# A minibinder on the helical face of a phosphotransferase family protein

An arginine stands among methionines, leucines and aromatic rings on one helical face of the target, a phosphotransferase enzyme family protein from Comamonadaceae. The binder was a 67-residue miniprotein. Every structure and binding outcome here was computed, and none was measured in an assay.

Target sequence: MLPRDSAAHAPKLIDWDGWHLGVGVWDLAYMMAVQWDRGVRQRFEMPLLDRYHAALAASGVTGYSREALQEDYRLAVLMHMRTPIARFARTMSAYVWWPQLTRIQHAVEDLRCLDLLA

Starting binder: PPEPTERQPERLRRFARSWARYAEEKGYPPEVVVVGDDVYVVGAGDSPAYRRDFARFVAPFLRVLNR

Folding the sequences together gives this model.
């Protein structure tokens, strides 16, 4: 469940009334780290992850900390390198895959995703 | 973001070839297969070990992507 007042921290592009428990961290990383401009992502990423975590807890998920979600999200961002590769492999325009690759690079930097590999 | 140069497609091909070669040696289902100038995505990795190894290949590529 997504409270109506909680949408104040997310872009209007998100349909909070249609938000489903089936949305996973992979989908969040695709939306935020692959598809959003860096500035939009930096503004809403953490509040949206907080909201997602609260929704999981409200739905009965236990033993899954916000820190565990952060680590899963950071790994999902790294794994989304497959997304622009798939676009490139399907010979889609560079106007599609190059911005996705750039956004992922910025997300990896901003989230310090490489520290997961330390 | 800036328009890509010819350097970025070549770096992406090199990354994809390097990962595909490693994945084959490890016995993973190939995530990306390069044939000549063509790049193919043949499936998603499904194990924690696969995901960790893929991320380790991604790290150096992302560090130098625009350098």
């Amino acid at each position: 469940m997504l409270p109506r007042d909680s949408a104040a921290h997310a872009p209007k592009l998100i349909d909070w009334d249609g938000w489903h428990l089936g949305v996973g961290v992979w989908d969040l990383a695709y939306m935020m780290a692959v598809q959003w401009d860096r500035g939009v992502r930096q503004r809403f990423e953490m509040p949206l992850l907080d909201r997602y975590h609260a929704a999981l807890a409200a739905s009965g998920v236990t033993g899954y900390s916000r820190e565990a979600l952060q680590e899963d999200y950071r790994l999902a961002v790294l794994m989304h390198m497959r997304t622009p590769i798939a676009r490139f492999a399907r010979t889609m325009s560079a106007y599609v895959w190059w911005p996705q690759l750039t956004r992922i690079q910025h997300a990896v930097e901003d989230l310090r995703c490489l520290d997961l590999l330390a | 973001p800036p328009e890509p140069t010819e350097r970025q497609p070549e770096r992406l091909r090199r990354f994809a070839r390097s990962w595909a070669r490693y994945a084959e040696e490890k016995g993973y289902p190939p995530e990306v297969v390069v044939v000549g100038d063509d790049v193919y995505v043949v499936g998603a990795g499904d194990s924690p070990a696969y995901r960790r190894d893929f991320a380790r290949f991604v790290a150096p590529f992302l560090r130098v992507l625009n350098r």

At the start, the binder's helix 1 lay against target Ile85, Phe88 and Trp97, and its helix 2 ran from target Met79 to Leu117. Between these helices in the sequence came two strands, near that arginine, Arg82. A script chose the swaps, always making them in the running best.

## Helix 1 and strand 1

The first trial was Leu12→Ile/Ala16→Leu, both in helix 1. Leu12 had rested against target Ile85, Phe88 and Trp97, while Ala16 had no steady partner. When the pair was introduced, the predicted complex was tighter, and both swaps were kept. Ile12 held the same partners and Leu16 reached target Ile85, so the larger side chain may have filled space beside this hydrophobic patch.

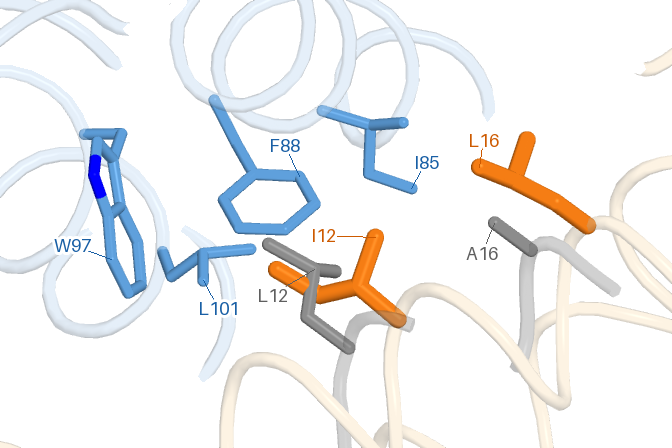
Leu12→Ile/Ala16→Leu beside target Ile85, Phe88, Trp97 and Leu101, with old side chains gray, new ones orange and target residues blue. Throughout, dashed lines are the polar contacts of just the one model drawn; a bond that most other predictions lack is treated as absent in the text.

Ala20→Gly/Val34→Arg changed a helix 1 residue with no lasting target contact and a strand 1 residue that grazed target Ala89. Predicted affinity improved over the running best, and the pair was carried forward. Gly20 still had no partner and Arg34 only brushed Ala89, so the contacts did not explain the gain.

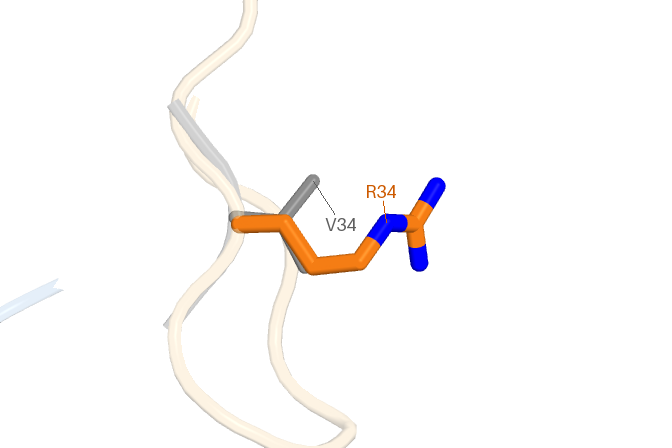
Val34→Arg, with no target residue close enough to be drawn.

## The strands and helix 2

In Val35→Ser/Arg51→Met, the strand 1 valine had leaned on target Phe88 and Ala89, and the helix 2 arginine on Leu75 and Met79. The computed outcome against the running best was a wash, and neither swap was kept. Ser35 only skimmed target Thr91, while Met51 kept Met79 and exchanged Leu75 for Trp16 and Trp19. Gains and losses in packing may have cancelled.

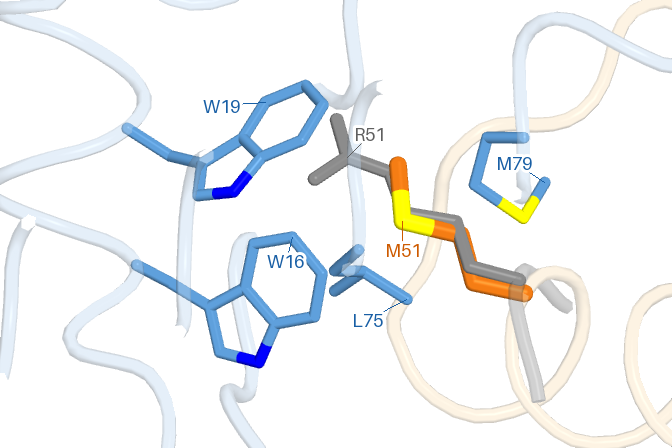
Arg51→Met with target Trp16, Trp19, Leu75 and Met79, the old binder laid onto the new pose.

Next came Val35→Ser/Val42→Leu/Ala44→Tyr/Arg56→Phe. Val35 still lay on target Phe88 and Ala89, strand 2's Val42 and the loop's Ala44 had no steady partners, and Arg56 in helix 2 grazed target Leu117. After these swaps, predicted affinity was higher, and this became the running best.

This time Ser35 hydrogen-bonded to the backbone of target Ala89. Leu42 met target Ala86 and made a backbone hydrogen bond to Arg82, Tyr44 brushed Arg82, and Phe56 settled against Leu117. The strands seemed better seated, though no single swap could take the credit.

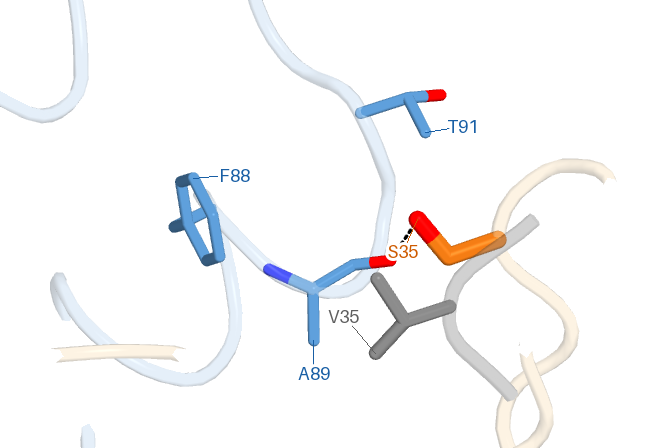
Val35→Ser beside target Phe88, Ala89 and Thr91.

Leu42→Phe/Phe61→Arg replaced the leucine at target Arg82 and Ala86, along with a helix 2 ring lying on Met81 and Ile85. For predicted binding, the pair was severely detrimental and was dropped. The variant could not be placed reliably on the target. A charge in a hydrophobic patch or a ring crowding Ala86 could each have been responsible.

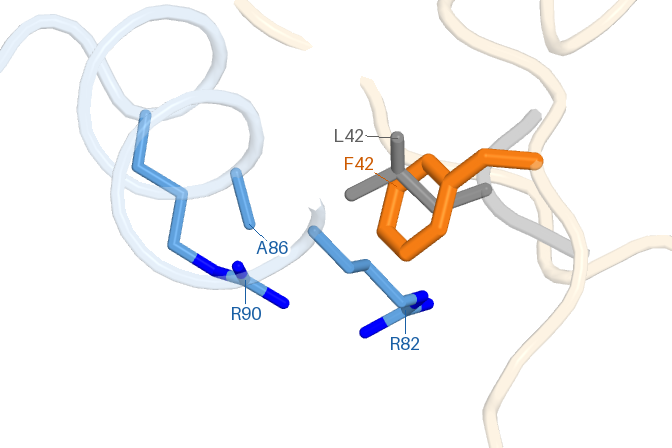
Leu42→Phe near target Arg82, Ala86 and Arg90, the variant laid onto the earlier pose.

Ser35→Val/Leu42→Val restored both valines, replacing the serine bonded to target Ala89 and the leucine against Ala86. With these swaps, the modelled interaction was badly undermined, and the running best stood. No trustworthy binding arrangement emerged. Valine lacks serine's hydroxyl and leucine's reach, but earlier designs had docked with both valines, so their effect probably depended on the surrounding sequence.

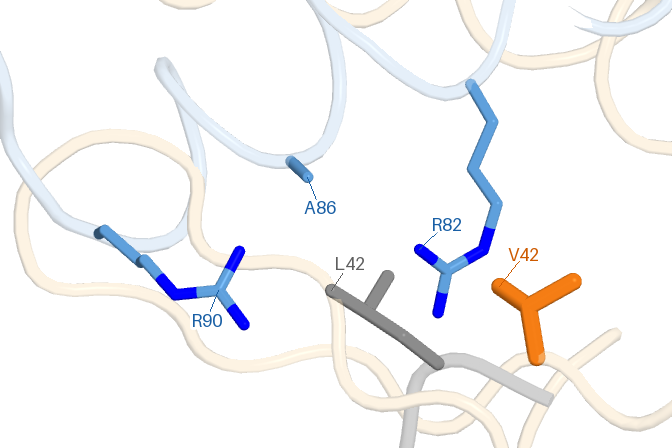
Leu42→Val near target Arg82, Ala86 and Arg90, the variant laid onto the earlier pose.

## The amino terminus and helix 1

Pro9→Arg/Glu25→Ala altered helix 1, where Pro9 touched target Phe88 and Glu25 had no steady partner. When these were introduced, the computed complex was tighter, and both were retained. Arg9 stayed against Phe88, and binder Pro4 gained target Ala94, although Glu31 lost its salt bridge to target Arg82. Arginine's long side chain can lie well along an aromatic ring, but the contacts offered no clear explanation.

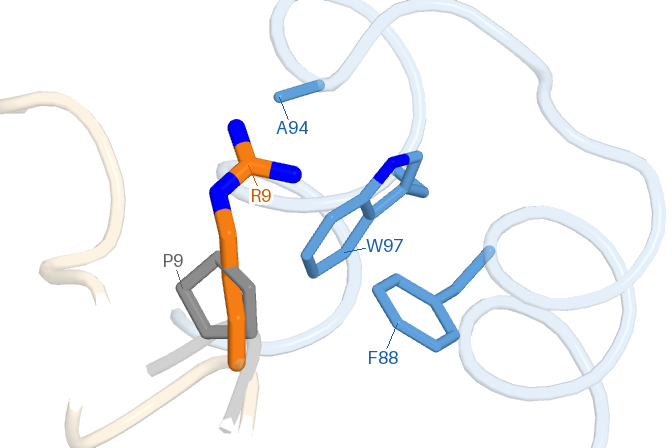
Pro9→Arg with target Phe88, Ala94 and Trp97.

In Pro1→Ser/Arg14→Glu/Pro60→Ala, only the terminal proline had a steady partner, target Pro99. Arg14 sat in helix 1 and Pro60 in helix 2. Expected affinity improved over the running best, and all three swaps went forward. Ser1 made a backbone hydrogen bond to target Trp98, while Glu14 and Ala60 stayed clear of the target. Binder Ala55, Phe61 and Leu62 gained target Leu78, Leu101 and Val108, respectively. Proline disrupts helical hydrogen bonding, so its removal may have let helix 2 settle.

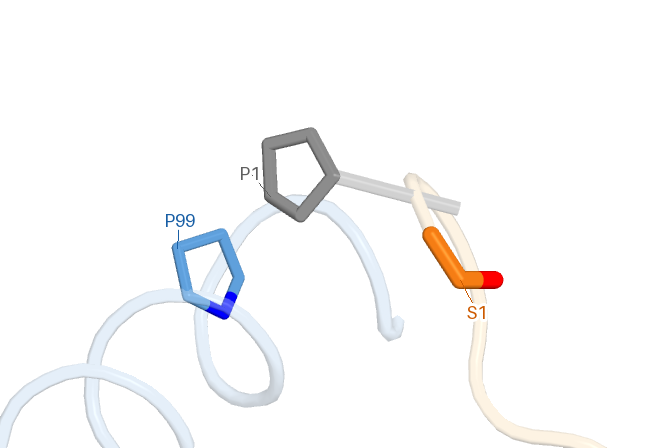
Pro1→Ser beside target Pro99.

Arg13→Glu/Ser35→Ala/Tyr44→Phe/Arg63→Gln changed four binder residues. Arg13 had lain on target Phe88, Ser35 had bonded to Ala89, Tyr44 had rested on Arg82, and Arg63 had skimmed Leu114. Relative to the running best, the predicted outcome was a loss, and the set was discarded. Glu13, Phe44 and Gln63 kept those partners, but Ala35 only grazed Ala89 and Thr91, and binder Ile12 left target Ile85. The missing serine hydroxyl was one plausible cause among several.

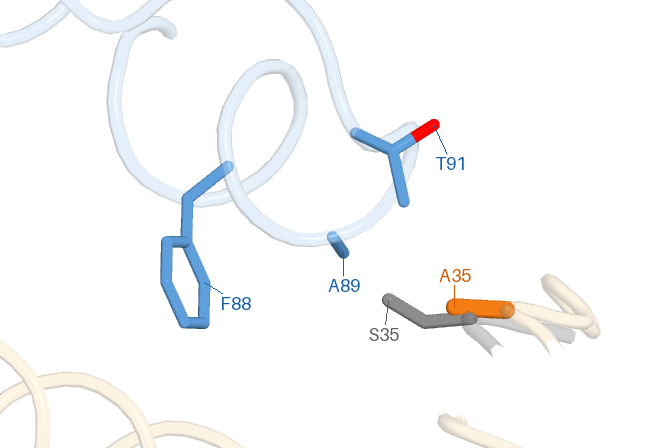
Ser35→Ala beside target Phe88, Ala89 and Thr91.

Arg13→Phe/Leu16→Phe put rings into helix 1, where Arg13 touched target Phe88 and Leu16 spanned Ile85, Phe88 and Ala89. After the swaps, modelled affinity was far lower, and neither was kept. Both rings met Phe88 and Phe16 held Ile85, but it lost Ala89. Binder Arg9 and Ile12 also came away from target Phe88 and Ile85, respectively. The added bulk may have pried the helix out of its fit.

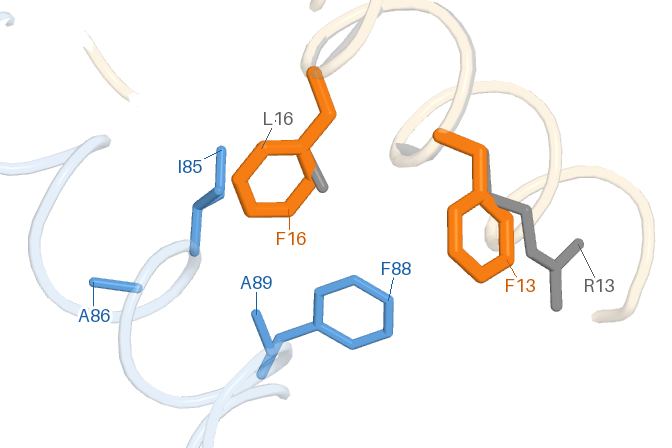
Leu16→Phe and Arg13→Phe with target Ile85, Ala86, Phe88 and Ala89.

## Helix 2 and the adjoining strands

Ala59→Val/Phe61→Tyr enlarged two helix 2 residues. Ala59 had touched target Leu114, and Phe61 had nestled among Met81, Ile85 and Leu101. For computed binding, the pair was strongly detrimental and was set aside. Val59 added target Leu117, but Tyr61 kept only Met81, and binder Leu62 lost target Val108. As with arginine earlier, a polar group at position 61 may have suited this greasy patch poorly, though neither swap was tested alone.

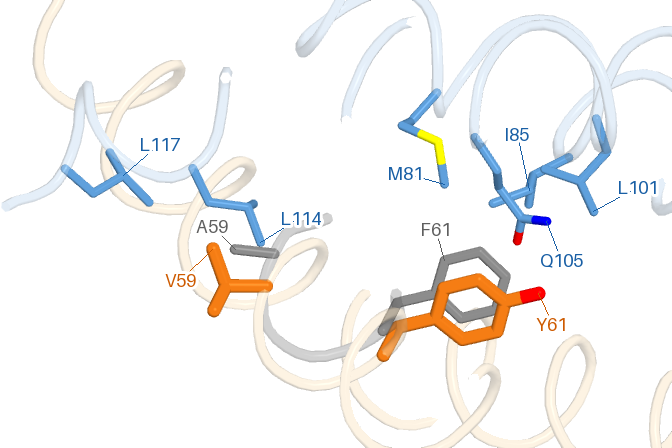
Phe61→Tyr and Ala59→Val with target Met81, Ile85, Leu101, Gln105, Leu114 and Leu117.

In Gly43→Leu/Leu65→Tyr, the strand 2 glycine had made a backbone hydrogen bond to target Arg82, and the helix 2 leucine had brushed Trp98, Leu101 and Gln105. The swaps undermined the predicted interaction and were not kept. Leu43 had no steady partner. Tyr65 hydrogen-bonded to target Trp98 and pressed against Leu101 and Gln105, but binder Ser1 and Gln8 both lost Trp98. The tyrosine may have displaced existing contacts in making its own.

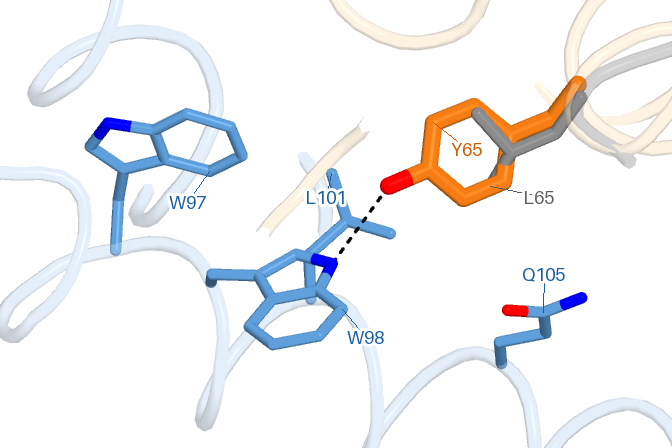
Leu65→Tyr with target Trp97, Trp98, Leu101 and Gln105.

Gly43→Ala/Phe56→Arg changed that same Arg82-bonded glycine and the ring resting on target Leu117. When the pair was introduced, the modelled complex was about as tight as before, and the running best stayed. Ala43 lost the hydrogen bond, but binder Gly45 supplied another to Arg82, perhaps compensating. Arg56 merely grazed Leu117, suggesting that a ring there was dispensable.

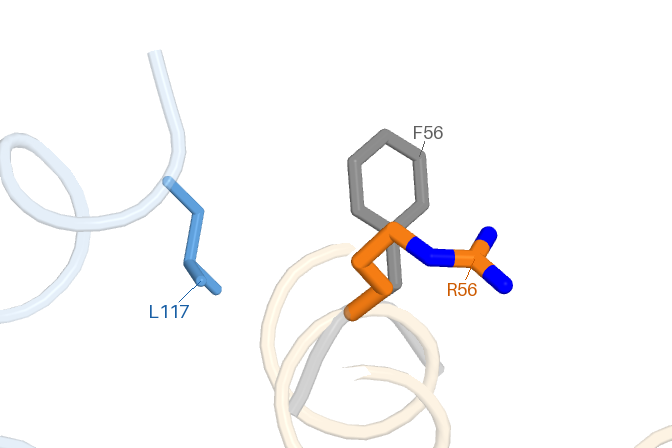
Phe56→Arg beside target Leu117.

Glu31→Asp/Phe54→Asp involved a strand 1 glutamate, by now salt-bridged to target Arg90, and a helix 2 ring lying on Met79 and Arg82. Predicted affinity diminished versus the running best, and the pair was dropped. The binder shifted, with Asp31 bridging target Arg4 as well as Arg90. Asp54 hardly reached Met79, and binder Arg51 lost target Leu75 and Met79. The extra salt bridge apparently could not make up for lost hydrophobic packing.

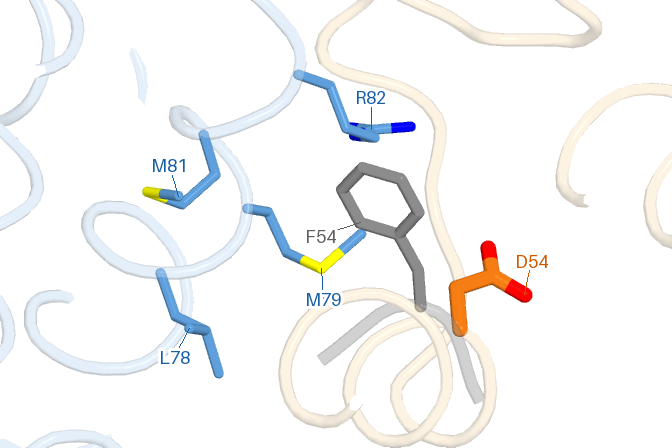
Phe54→Asp with target Leu78, Met79, Met81 and Arg82.

## The aromatic patch and the strand face

Ile12→Asp/Leu42→Glu/Asn66→Arg introduced three charges. Ile12 had sat among target Ile85, Phe88, Trp97 and Leu101, Leu42 had covered Ala86, and Asn66, near the chain's end, had skimmed Gln105. The computed outcome against the running best was a heavy loss, and nothing was carried forward. No dependable pose was found. Burying carboxylates against nonpolar side chains is costly, making positions 12 and 42 the likelier causes.

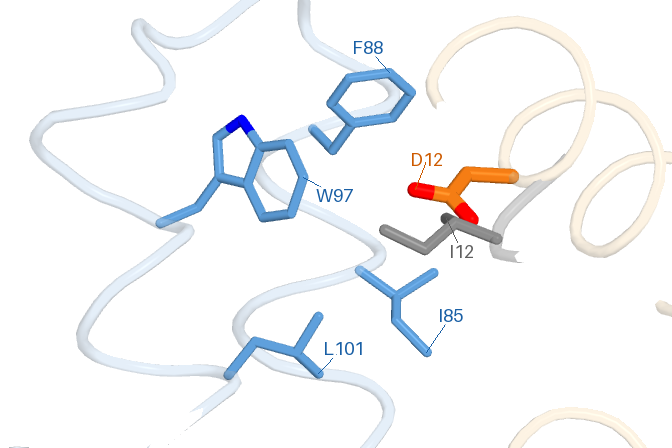
Ile12→Asp among target Ile85, Phe88, Trp97 and Leu101.

Glu31→Gln/Leu42→Tyr replaced the salt-bridge partner of target Arg90 and the leucine on Ala86. After these swaps, expected affinity was lower, and they were discarded. Uncharged Gln31 had no steady contact, and Tyr42 only brushed Ala86 and Arg90. Binder Ser35 and Tyr40 lost target Ala89, and Tyr44 lost Arg82. The bulky ring, the missing charge or both may have loosened the strands.

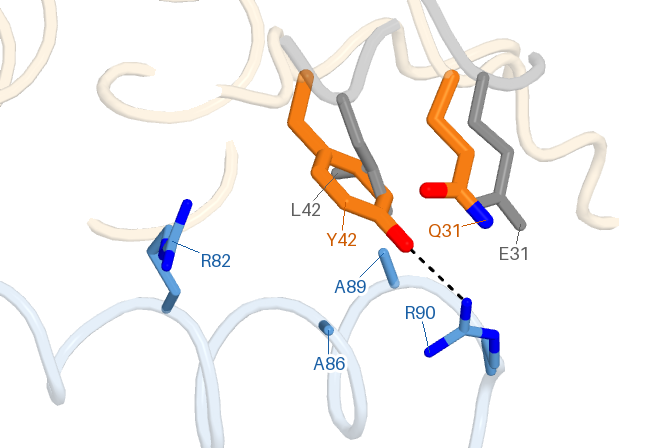
Leu42→Tyr and Glu31→Gln with target Arg82, Ala86, Ala89 and Arg90.

## What this target wants

The best design overall came from the Pro1→Ser/Arg14→Glu/Pro60→Ala trial. It was predicted to bind far better than the start, with a confidently modelled interface.

Final binder: SPEPTERQRERIREFLRSWGRYAEAKGYPPEVVRSGDDVYVLGYGDSPAYRRDFAFFVAAFLRVLNR

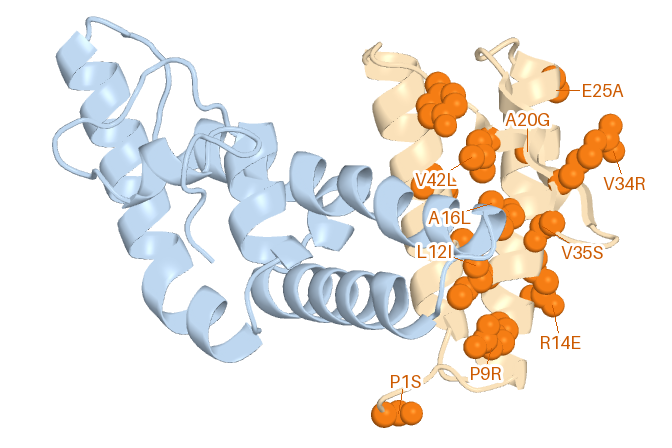
The whole final complex, with the target pale blue, the binder pale orange and side chains that differ from the start as orange spheres.

The predictions favored close-fitting hydrophobic side chains on both helices. Binder Ile12 and Leu16 covered the patch around target Ile85 and Phe88, flanked by Arg9 and Arg13, while the amino terminus lay along Trp98. On helix 2, Phe54 covered target Met79 and Arg82, Phe61 met Met81, Ile85 and Leu101, and Leu62 reached Val108.

On the strands, they favored a mid-sized leucine at 42 over target Ala86, a small hydrogen-bond donor at 35 for the Ala89 backbone, an acid at 31 near Arg90, and a backbone hydrogen bond to Arg82.

Designs were predicted to fare worse with charges at 12, 42, 54 or 61, tyrosine at 61 or 65, or rings at 13, 16 or 42. Because every swap came with others, these preferences remained inferences about each position.